Mutating a minibinder against 7,8-dihydroneopterin aldolase

The target is 7,8-dihydroneopterin aldolase from Marinicella, an enzyme of folate biosynthesis.

Target sequence: MDKILIRQLKVDAIIGIHEWEKQNKQALILDLDLSFDCKPAAKSDDINDTLDYFKVCQQLTDFISASRFELIETLAEKSAQMILDYYPCKKVKLSLFKPEAINNTDAVGVRITRSQ

Starting binder, 79 residues: GLSAEENVRLALRKAVRRQHEEKLSEEEFIEDLVARARELIRKGLVTEEELIEVFRIFFTDGIFSEEKVREILRRALSQ

Here is the predicted structure of the unmutated complex.
Amino acid sequence: MDKILIRQLKVDAIIGIHEWEKQNKQALILDLDLSFDCKPAAKSDDINDTLDYFKVCQQLTDFISASRFELIETLAEKSAQMILDYYPCKKVKLSLFKPEAINNTDAVGVRITRSQ
Amino acid sequence: GLSAEENVRLALRKAVRRQHEEKLSEEEFIEDLVARARELIRKGLVTEEELIEVFRIFFTDGIFSEEKVREILRRALSQ
């Protein structure tokens, strides 16, 4: 099945179990693969026939930036659930990274796959 | 079986898919979602209190505005 790709969506958010994490926003990075049949939109060239990735990015940004979860697993789960609830995709593969959480790594994160 | 929350989320997902496939207007989408919510209550899969609670989650999570949630609940819980 075709996929719509969102790469390197950056959102500042409160995330983590430590008090210093609860006081300051951290940059989070998301990669998403949204399973969706792109053929109808390719034939019509009509925005109403596609999955609107502009709206997905805006809604995720608003949700994540306002969130205060402790675990990245919870934030990832809620983000995937939101996409499946409100957008007509069959499956979402979502990677969520905390690039500055551990000094001797490039990033730590979680990757999940959820479907209808 | 499915929890009340799972049943309501499935109803929402079906309404969203139908809106996309049939190109329903926003009002037609709301009518469809209201009908699905009423059916869940009629079948005893979701109580009225549970429906309210799940739609408050949808508002908190940013899926619907407060005004939209109130409209959907008013219509779904009326006869």
């Amino acid at each position: 099945m075709d996929k719509i790709l969102i790469r390197q969506l950056k959102v500042d958010a409160i995330i983590g179990i430590h008090e210093w994490e609860k006081q300051n926003k951290q940059a989070l990075i998301l990669d998403l693969d949204l399973s969706f049949d792109c053929k109808p939109a390719a034939k019509s060239d009509d925005i109403n026939d596609t999955l609107d990735y502009f709206k997905v990015c805006q809604q995720l940004t608003d949700f994540i930036s306002a969130s205060r979860f402790e675990l990245i697993e919870t934030l990832a789960e809620k983000s995937a659930q939101m996409i499946l609830d409100y957008y007509p995709c069959k499956k979402v593969k979502l990677s969520l990274f905390k690039p500055e959480a551990i000094n001797n790594t490039d990033a730590v994160g979680v990757r999940i796959t959820r479907s209808q | 079986g499915l929890s009340a929350e799972e049943n309501v989320r499935l109803a929402l997902r079906k309404a969203v898919r139908r809106q996309h496939e049939e190109k329903l207007s926003e009002e037609e989408f709301i009518e469809d979602l209201v009908a699905r919510a009423r059916e869940l209550i009629r079948k005893g899969l979701v109580t009225e209190e549970e429906l309210i609670e799940v739609f408050r989650i949808f508002f908190t999570d940013g899926i619907f505005s407060e005004e939209k949630v109130r409209e959907i609940l008013r219509r779904a819980l009326s006869q």

The site centred on the target helix carrying Q81, L84, D85 and Y86, with nearby F36, D49, F63 and P88. The binder approached it with helix 1, helix 3 and adjoining loops. All structures and binding outcomes here came from computer prediction, not experiment. Mutations always refer to the binder, and each variant was made from, and compared with, the best design up to then, called the working design.

1. L12A, in helix 1, was predicted to bind much worse. The leucine had rested against target D85, and the variant had no reliable pose. Alanine probably left too little side chain to fill that space.

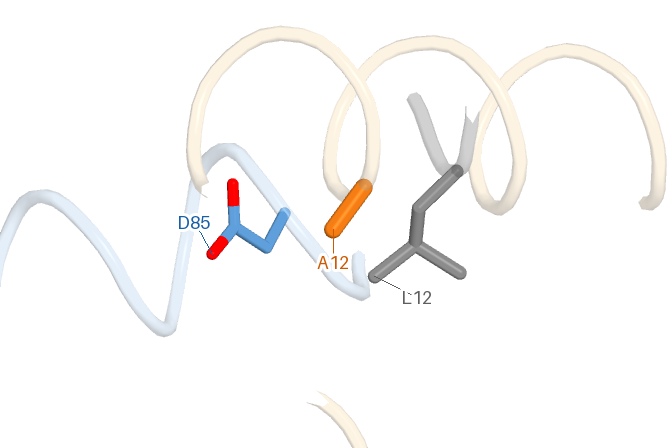
L12A overlaid on the earlier pose near target D85, with the old side chain gray, the new one orange and the target blue. The close-ups each come from a single predicted structure, whose polar contacts are dashed; the description keeps to bonds found in a majority of the models.

2. R9Y, also in helix 1, was predicted to weaken binding greatly. The arginine had hydrogen-bonded to target Q81, formed a salt bridge with D85 and packed against both. No dependable pose remained, plausibly because tyrosine has neither arginine's charge nor its flexible reach.

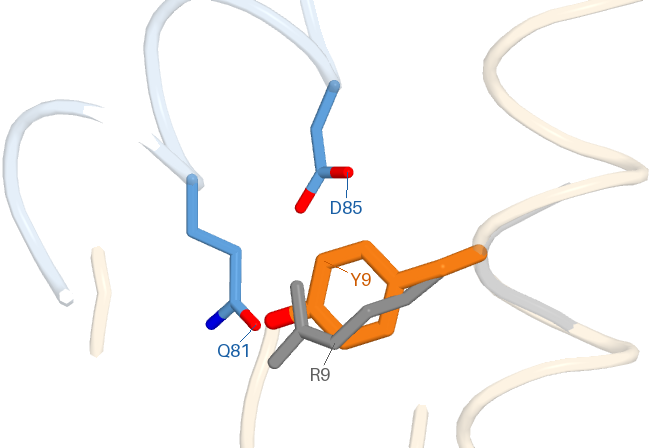
R9Y overlaid on the earlier pose, with target Q81 and D85.

3. L77V, in helix 4, left predicted binding about the same. Neither residue made steady contact with the target, so the smaller side chain had no interaction to lose. The starting sequence remained the working design.

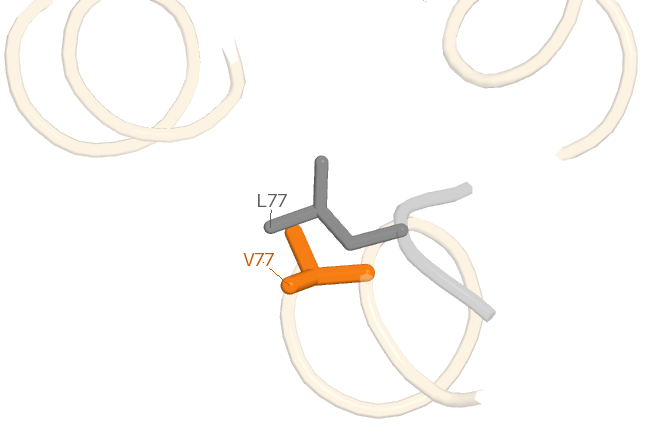
L77V, with no target residue close enough to draw.

4. With R9N and V16E in helix 1 and D61Y in helix 3, predicted binding was much weaker. Binder R9 had paired with target D85, V16 had nestled against Y86, Y87 and P88, and D61 had touched F63. The variant could not be placed with confidence. Losing a salt bridge and pushing a charge into a hydrophobic patch were both plausible causes.

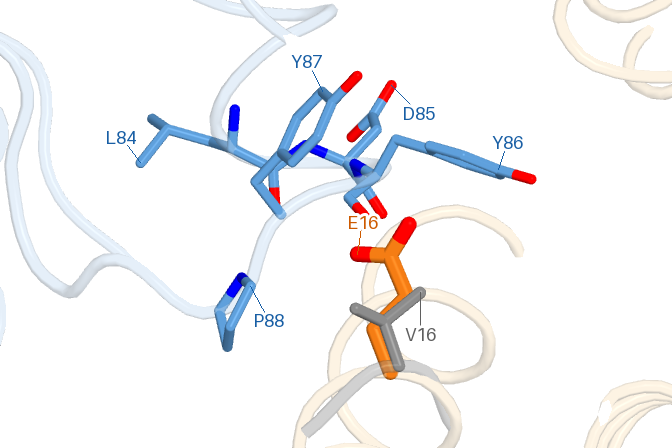
V16E overlaid on the earlier pose, with target L84, D85, Y86, Y87 and P88.

5. A4P made no real difference to predicted binding and was not kept. Neither residue engaged the target, and proline is often tolerated near the start of a helix, as here in helix 1.

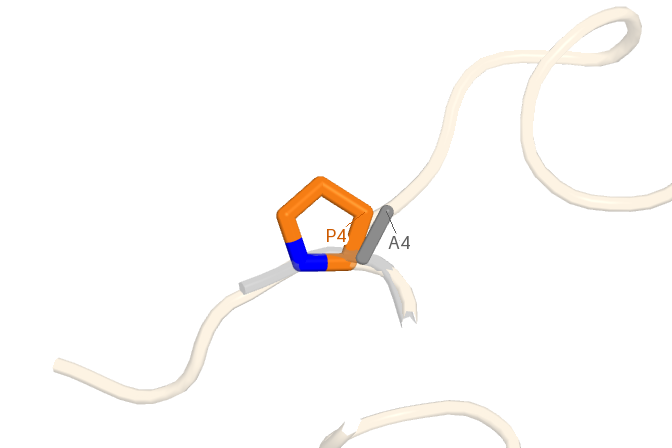
A4P, with no target residue within drawing range.

6. E5M and R13M in helix 1, with I63M in a loop, were expected to give a much weaker binder. Binder E5 had only grazed target Q81, and I63 had leaned on Y86. R13 had lain against L84, D85 and Q116 and made a salt bridge to D85. Methionine cannot supply that charge, a possible reason why no clear pose emerged, though R13M was not tested alone.

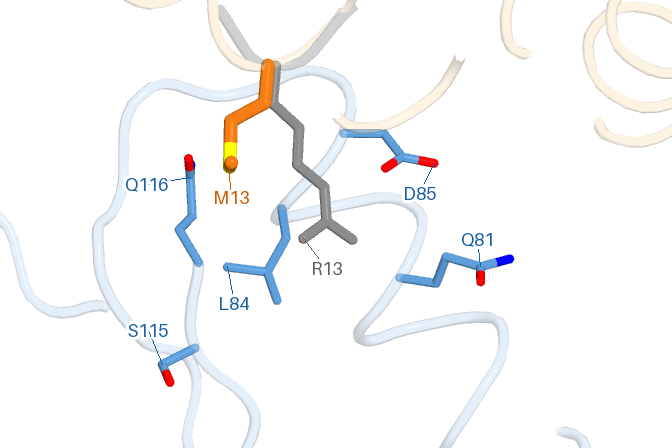
R13M overlaid on the earlier pose, with target Q81, L84, D85, S115 and Q116.

7. The variant with R9K, H20Y and D61N was predicted to bind worse. Binder H20, in helix 1, had fitted against target F36, D49 and P88. Lysine preserved the charge at 9 but not arginine's hydrogen-bonding geometry, tyrosine enlarged the ring at 20, and asparagine removed the charge beside target F63. The pose was uncertain, and no single mutation could be blamed.

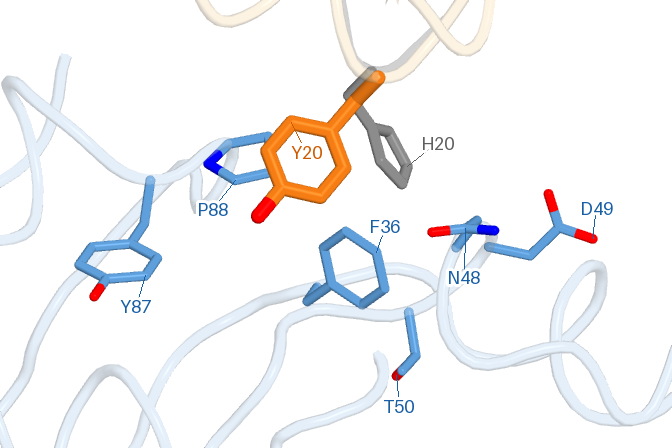
H20Y with target F36, N48, D49, T50, Y87 and P88.

8. R9K, H20K and the loop mutation F64N together were predicted to weaken binding sharply. Besides altering the partner of target D85, they removed the rings that had met F36 and P88 (binder H20) and Y86 (binder F64). Lost packing may explain why no convincing pose was found.

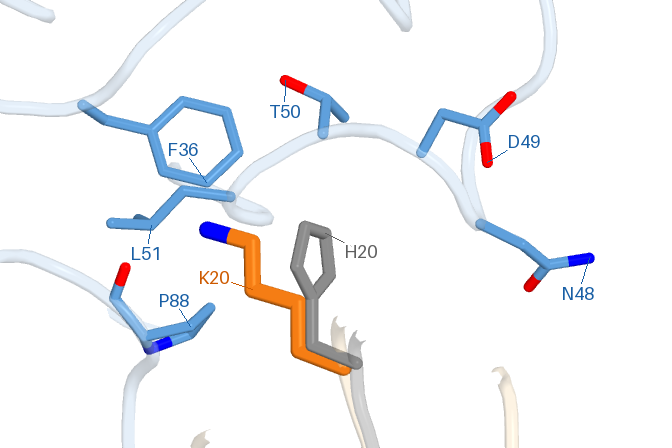
H20K overlaid on the earlier pose, with target F36, N48, D49, T50, L51 and P88.

9. With E53R and D61E in helix 3 and I63G in the following loop, predicted binding was much stronger. Where binder D61 had touched target F63, the longer E61 packed against M82 and Y86, hydrogen-bonded to Y86 and made a backbone hydrogen bond with Q59, despite the nearby like charge of D85. G63 only brushed Q59 and Y86, while binder L12 and F58 gained contact with Y86. Position 53 stayed off the interface. Removing the isoleucine may have let the binder settle around the tyrosine, but the mutations were not separated. All three entered the working design.

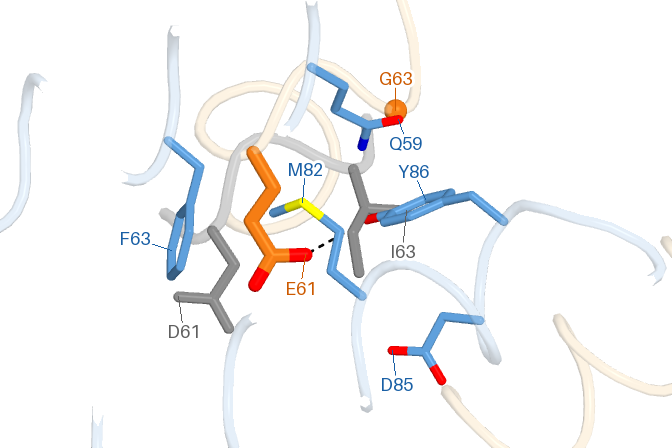
D61E and I63G with target Q59, F63, M82, D85 and Y86.

10. K23T, in the loop after helix 1, was predicted to bind far worse. The lysine had formed a salt bridge with target D49, which short, neutral threonine cannot make. The variant lacked a trustworthy pose, suggesting that this outlying charge pair helped anchor the binder.

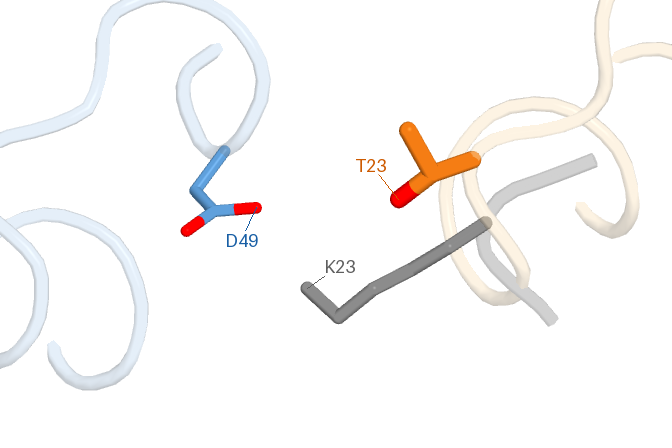
K23T with target D49.

11. A15S, R18A and Q19K in helix 1, plus E50D in helix 3, were predicted to strengthen binding. None of these positions held a steady target contact before or after, so contacts did not explain the gain. This variant became the working design.

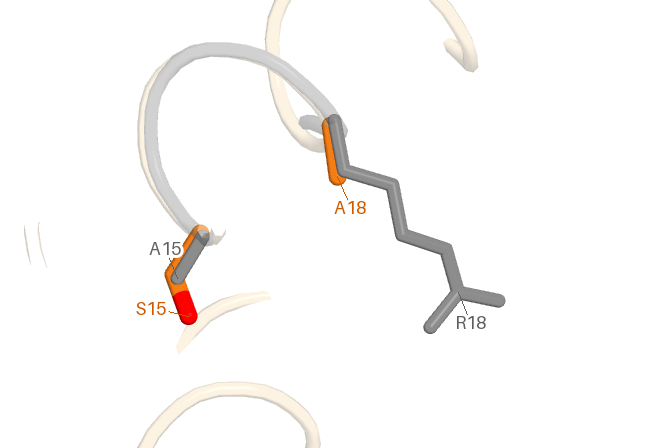
A15S and R18A, with no target residue near enough to show.

12. K14E in helix 1, with L51V, R53E and E61N in helix 3, was expected to make a much weaker binder. Of these positions, only 61 touched the target. The shorter asparagine merely skimmed target Q59 and Y86, losing glutamate's hydrogen bonds and its packing on M82. Binder L12 lost contact with Y86, and V16 with Y86 and P88. A backbone hydrogen bond from binder F58 to Y86 and a contact between R13 and Q116 appeared, but apparently did not compensate.

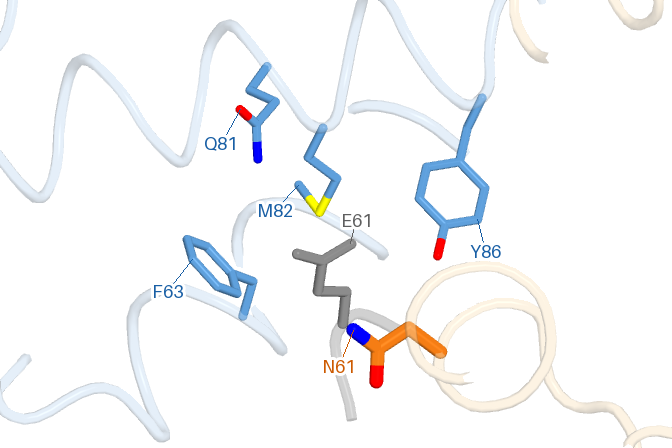
E61N with target F63, Q81, M82 and Y86.

13. For V16A, F55A and G63V, predicted binding was far weaker. Alanine trimmed the side chain that had met target Y86, Y87 and P88, while valine restored bulk at 63, near Q59 and Y86. Binder F55, in helix 3, had no steady target contact but may have supported the fold. Any of these could have cost the variant its well-defined pose.

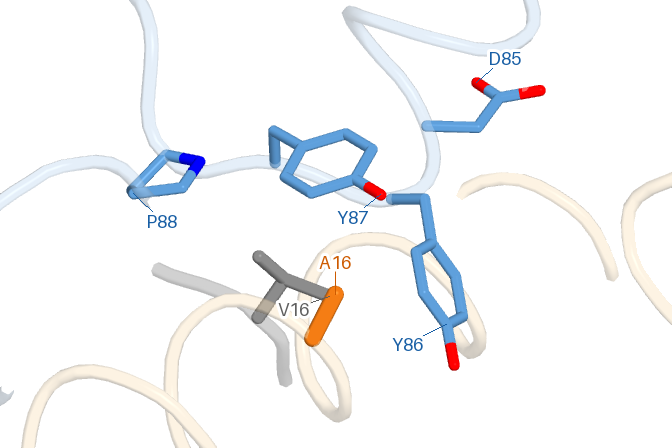
V16A with target D85, Y86, Y87 and P88.

14. F58M, in helix 3, left predicted binding essentially unchanged. Methionine lay against target Y86 as phenylalanine had, although binder E61 lost its contact with M82. An aromatic ring therefore seemed dispensable here, but the working design kept F58.

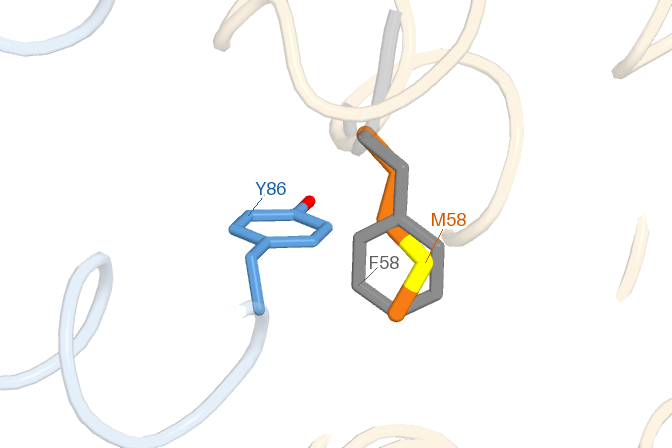
F58M with target Y86.

15. F59K, in helix 3, was predicted to bind better. Neither side chain made steady contact with the target, so any benefit was presumably indirect, perhaps through local structure or added positive charge near an acidic surface. The working design took on K59.

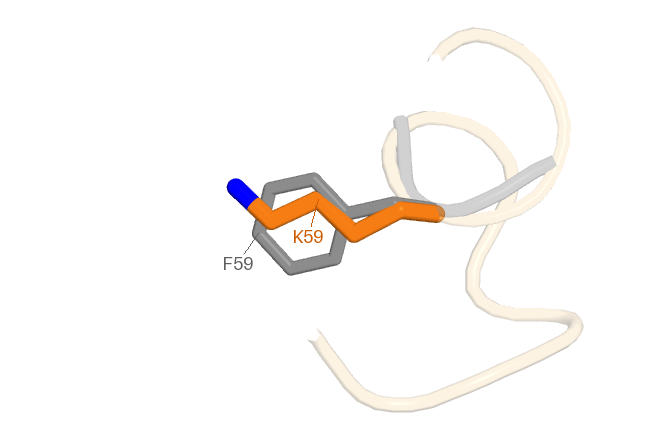
F59K, with no target residue close enough to appear.

16. R9M, R17I and E61T were predicted to weaken binding greatly. Binder R17, in helix 1, had only glanced off target Q116, but R9 had paired with D85 and E61 had hydrogen-bonded to Y86. Methionine lacks the charge and threonine the reach, which may be why the pose became unreliable.

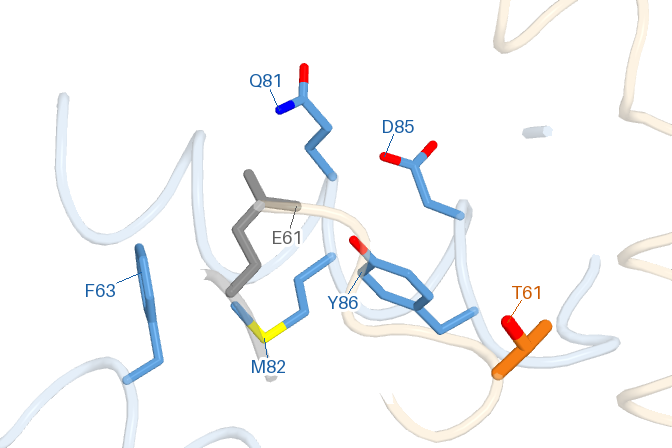
E61T overlaid on the earlier pose, with target F63, Q81, M82, D85 and Y86.

17. The combination of R9M, V16T, F58I and G62N was expected to be a much weaker binder. It again removed a salt bridge to target D85, put a hydroxyl against the Y86, Y87 and P88 patch, and set a branched side chain beside Y86. Binder G62, in the loop, had lightly touched target Q59. With no firm pose, the effects could not be untangled.

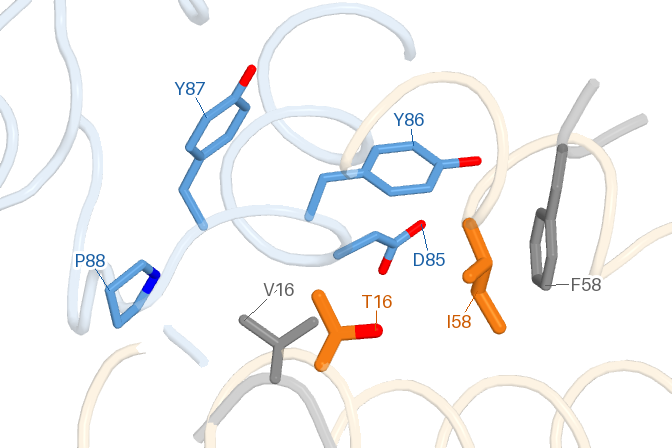
V16T and F58I overlaid on the earlier pose, with target D85, Y86, Y87 and P88.

18. R13Q, R17V, F58Y and E61S gave far weaker predicted binding. Glutamine removed the charge that had paired with target D85, serine was probably too short to span M82 and Y86, and tyrosine added a hydroxyl to a ring facing Y86. Position 17 had little contact to lose. No credible pose was obtained.

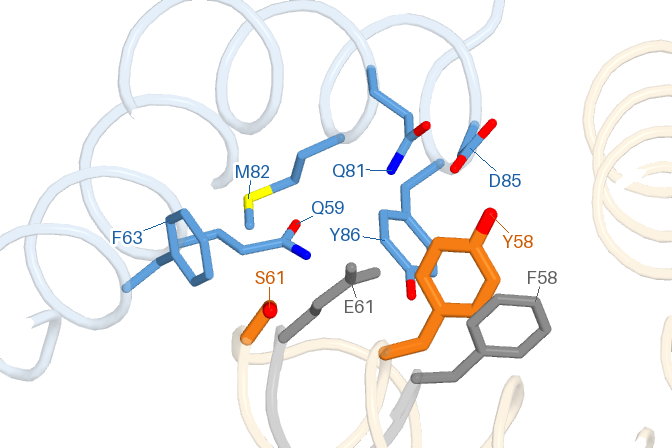
E61S and F58Y overlaid on the earlier pose, with target Q59, F63, Q81, M82, D85 and Y86.

19. With R17A, H20L and E61K, the binder was predicted to bind much worse. Leucine replaced the ring against target F36 and P88, and alanine shortened the marginal position 17. Lysine might have suited nearby D85, but its side chain cannot accept a hydrogen bond from Y86. The pose was unresolved, leaving the cause open.

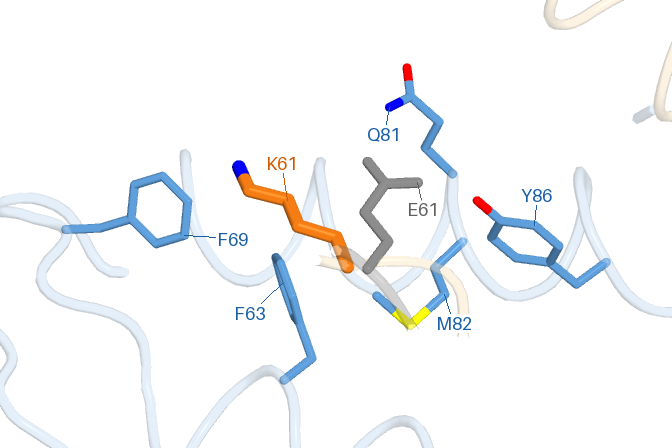
E61K overlaid on the earlier pose, with target F63, F69, Q81, M82 and Y86.

The best design overall was variant 15, carrying A15S, R18A, Q19K, E50D, E53R, F59K, D61E and I63G. It had a confidently modelled interface and was predicted to bind much better than the start.

Final sequence: GLSAEENVRLALRKSVRAKHEEKLSEEEFIEDLVARARELIRKGLVTEEDLIRVFRIFKTEGGFSEEKVREILRRALSQ

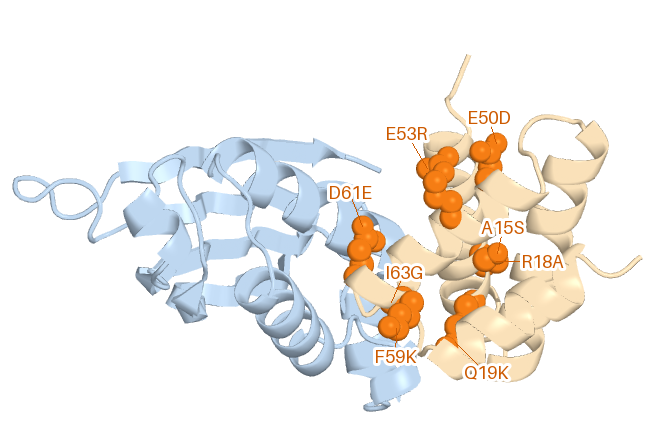
The final complex, with the target pale blue, the binder pale orange and side chains that differ from the start as orange spheres.

For this target, the predictions favored positive charges facing its aspartates: binder R9 and R13 at D85, and K23 at D49. They also favored enclosing target Y86 with hydrophobic side chains at binder 12, 16 and 58 (phenylalanine or methionine at 58), together with a hydrogen-bonding glutamate at 61 and a glycine at 63. Binder H20 covered target F36 and P88. Single mutations supported R9, L12 and K23 most directly, while the case for R13, V16, H20, E61 and G63 rested on combined changes.

The predictions argued against removing those positive charges, shrinking L12, making position 16 smaller or polar, and replacing H20 or E61. Positions off the interface were still worth varying, since K59 and the group S15, A18, K19 and D50 each improved predicted binding without steady target contact.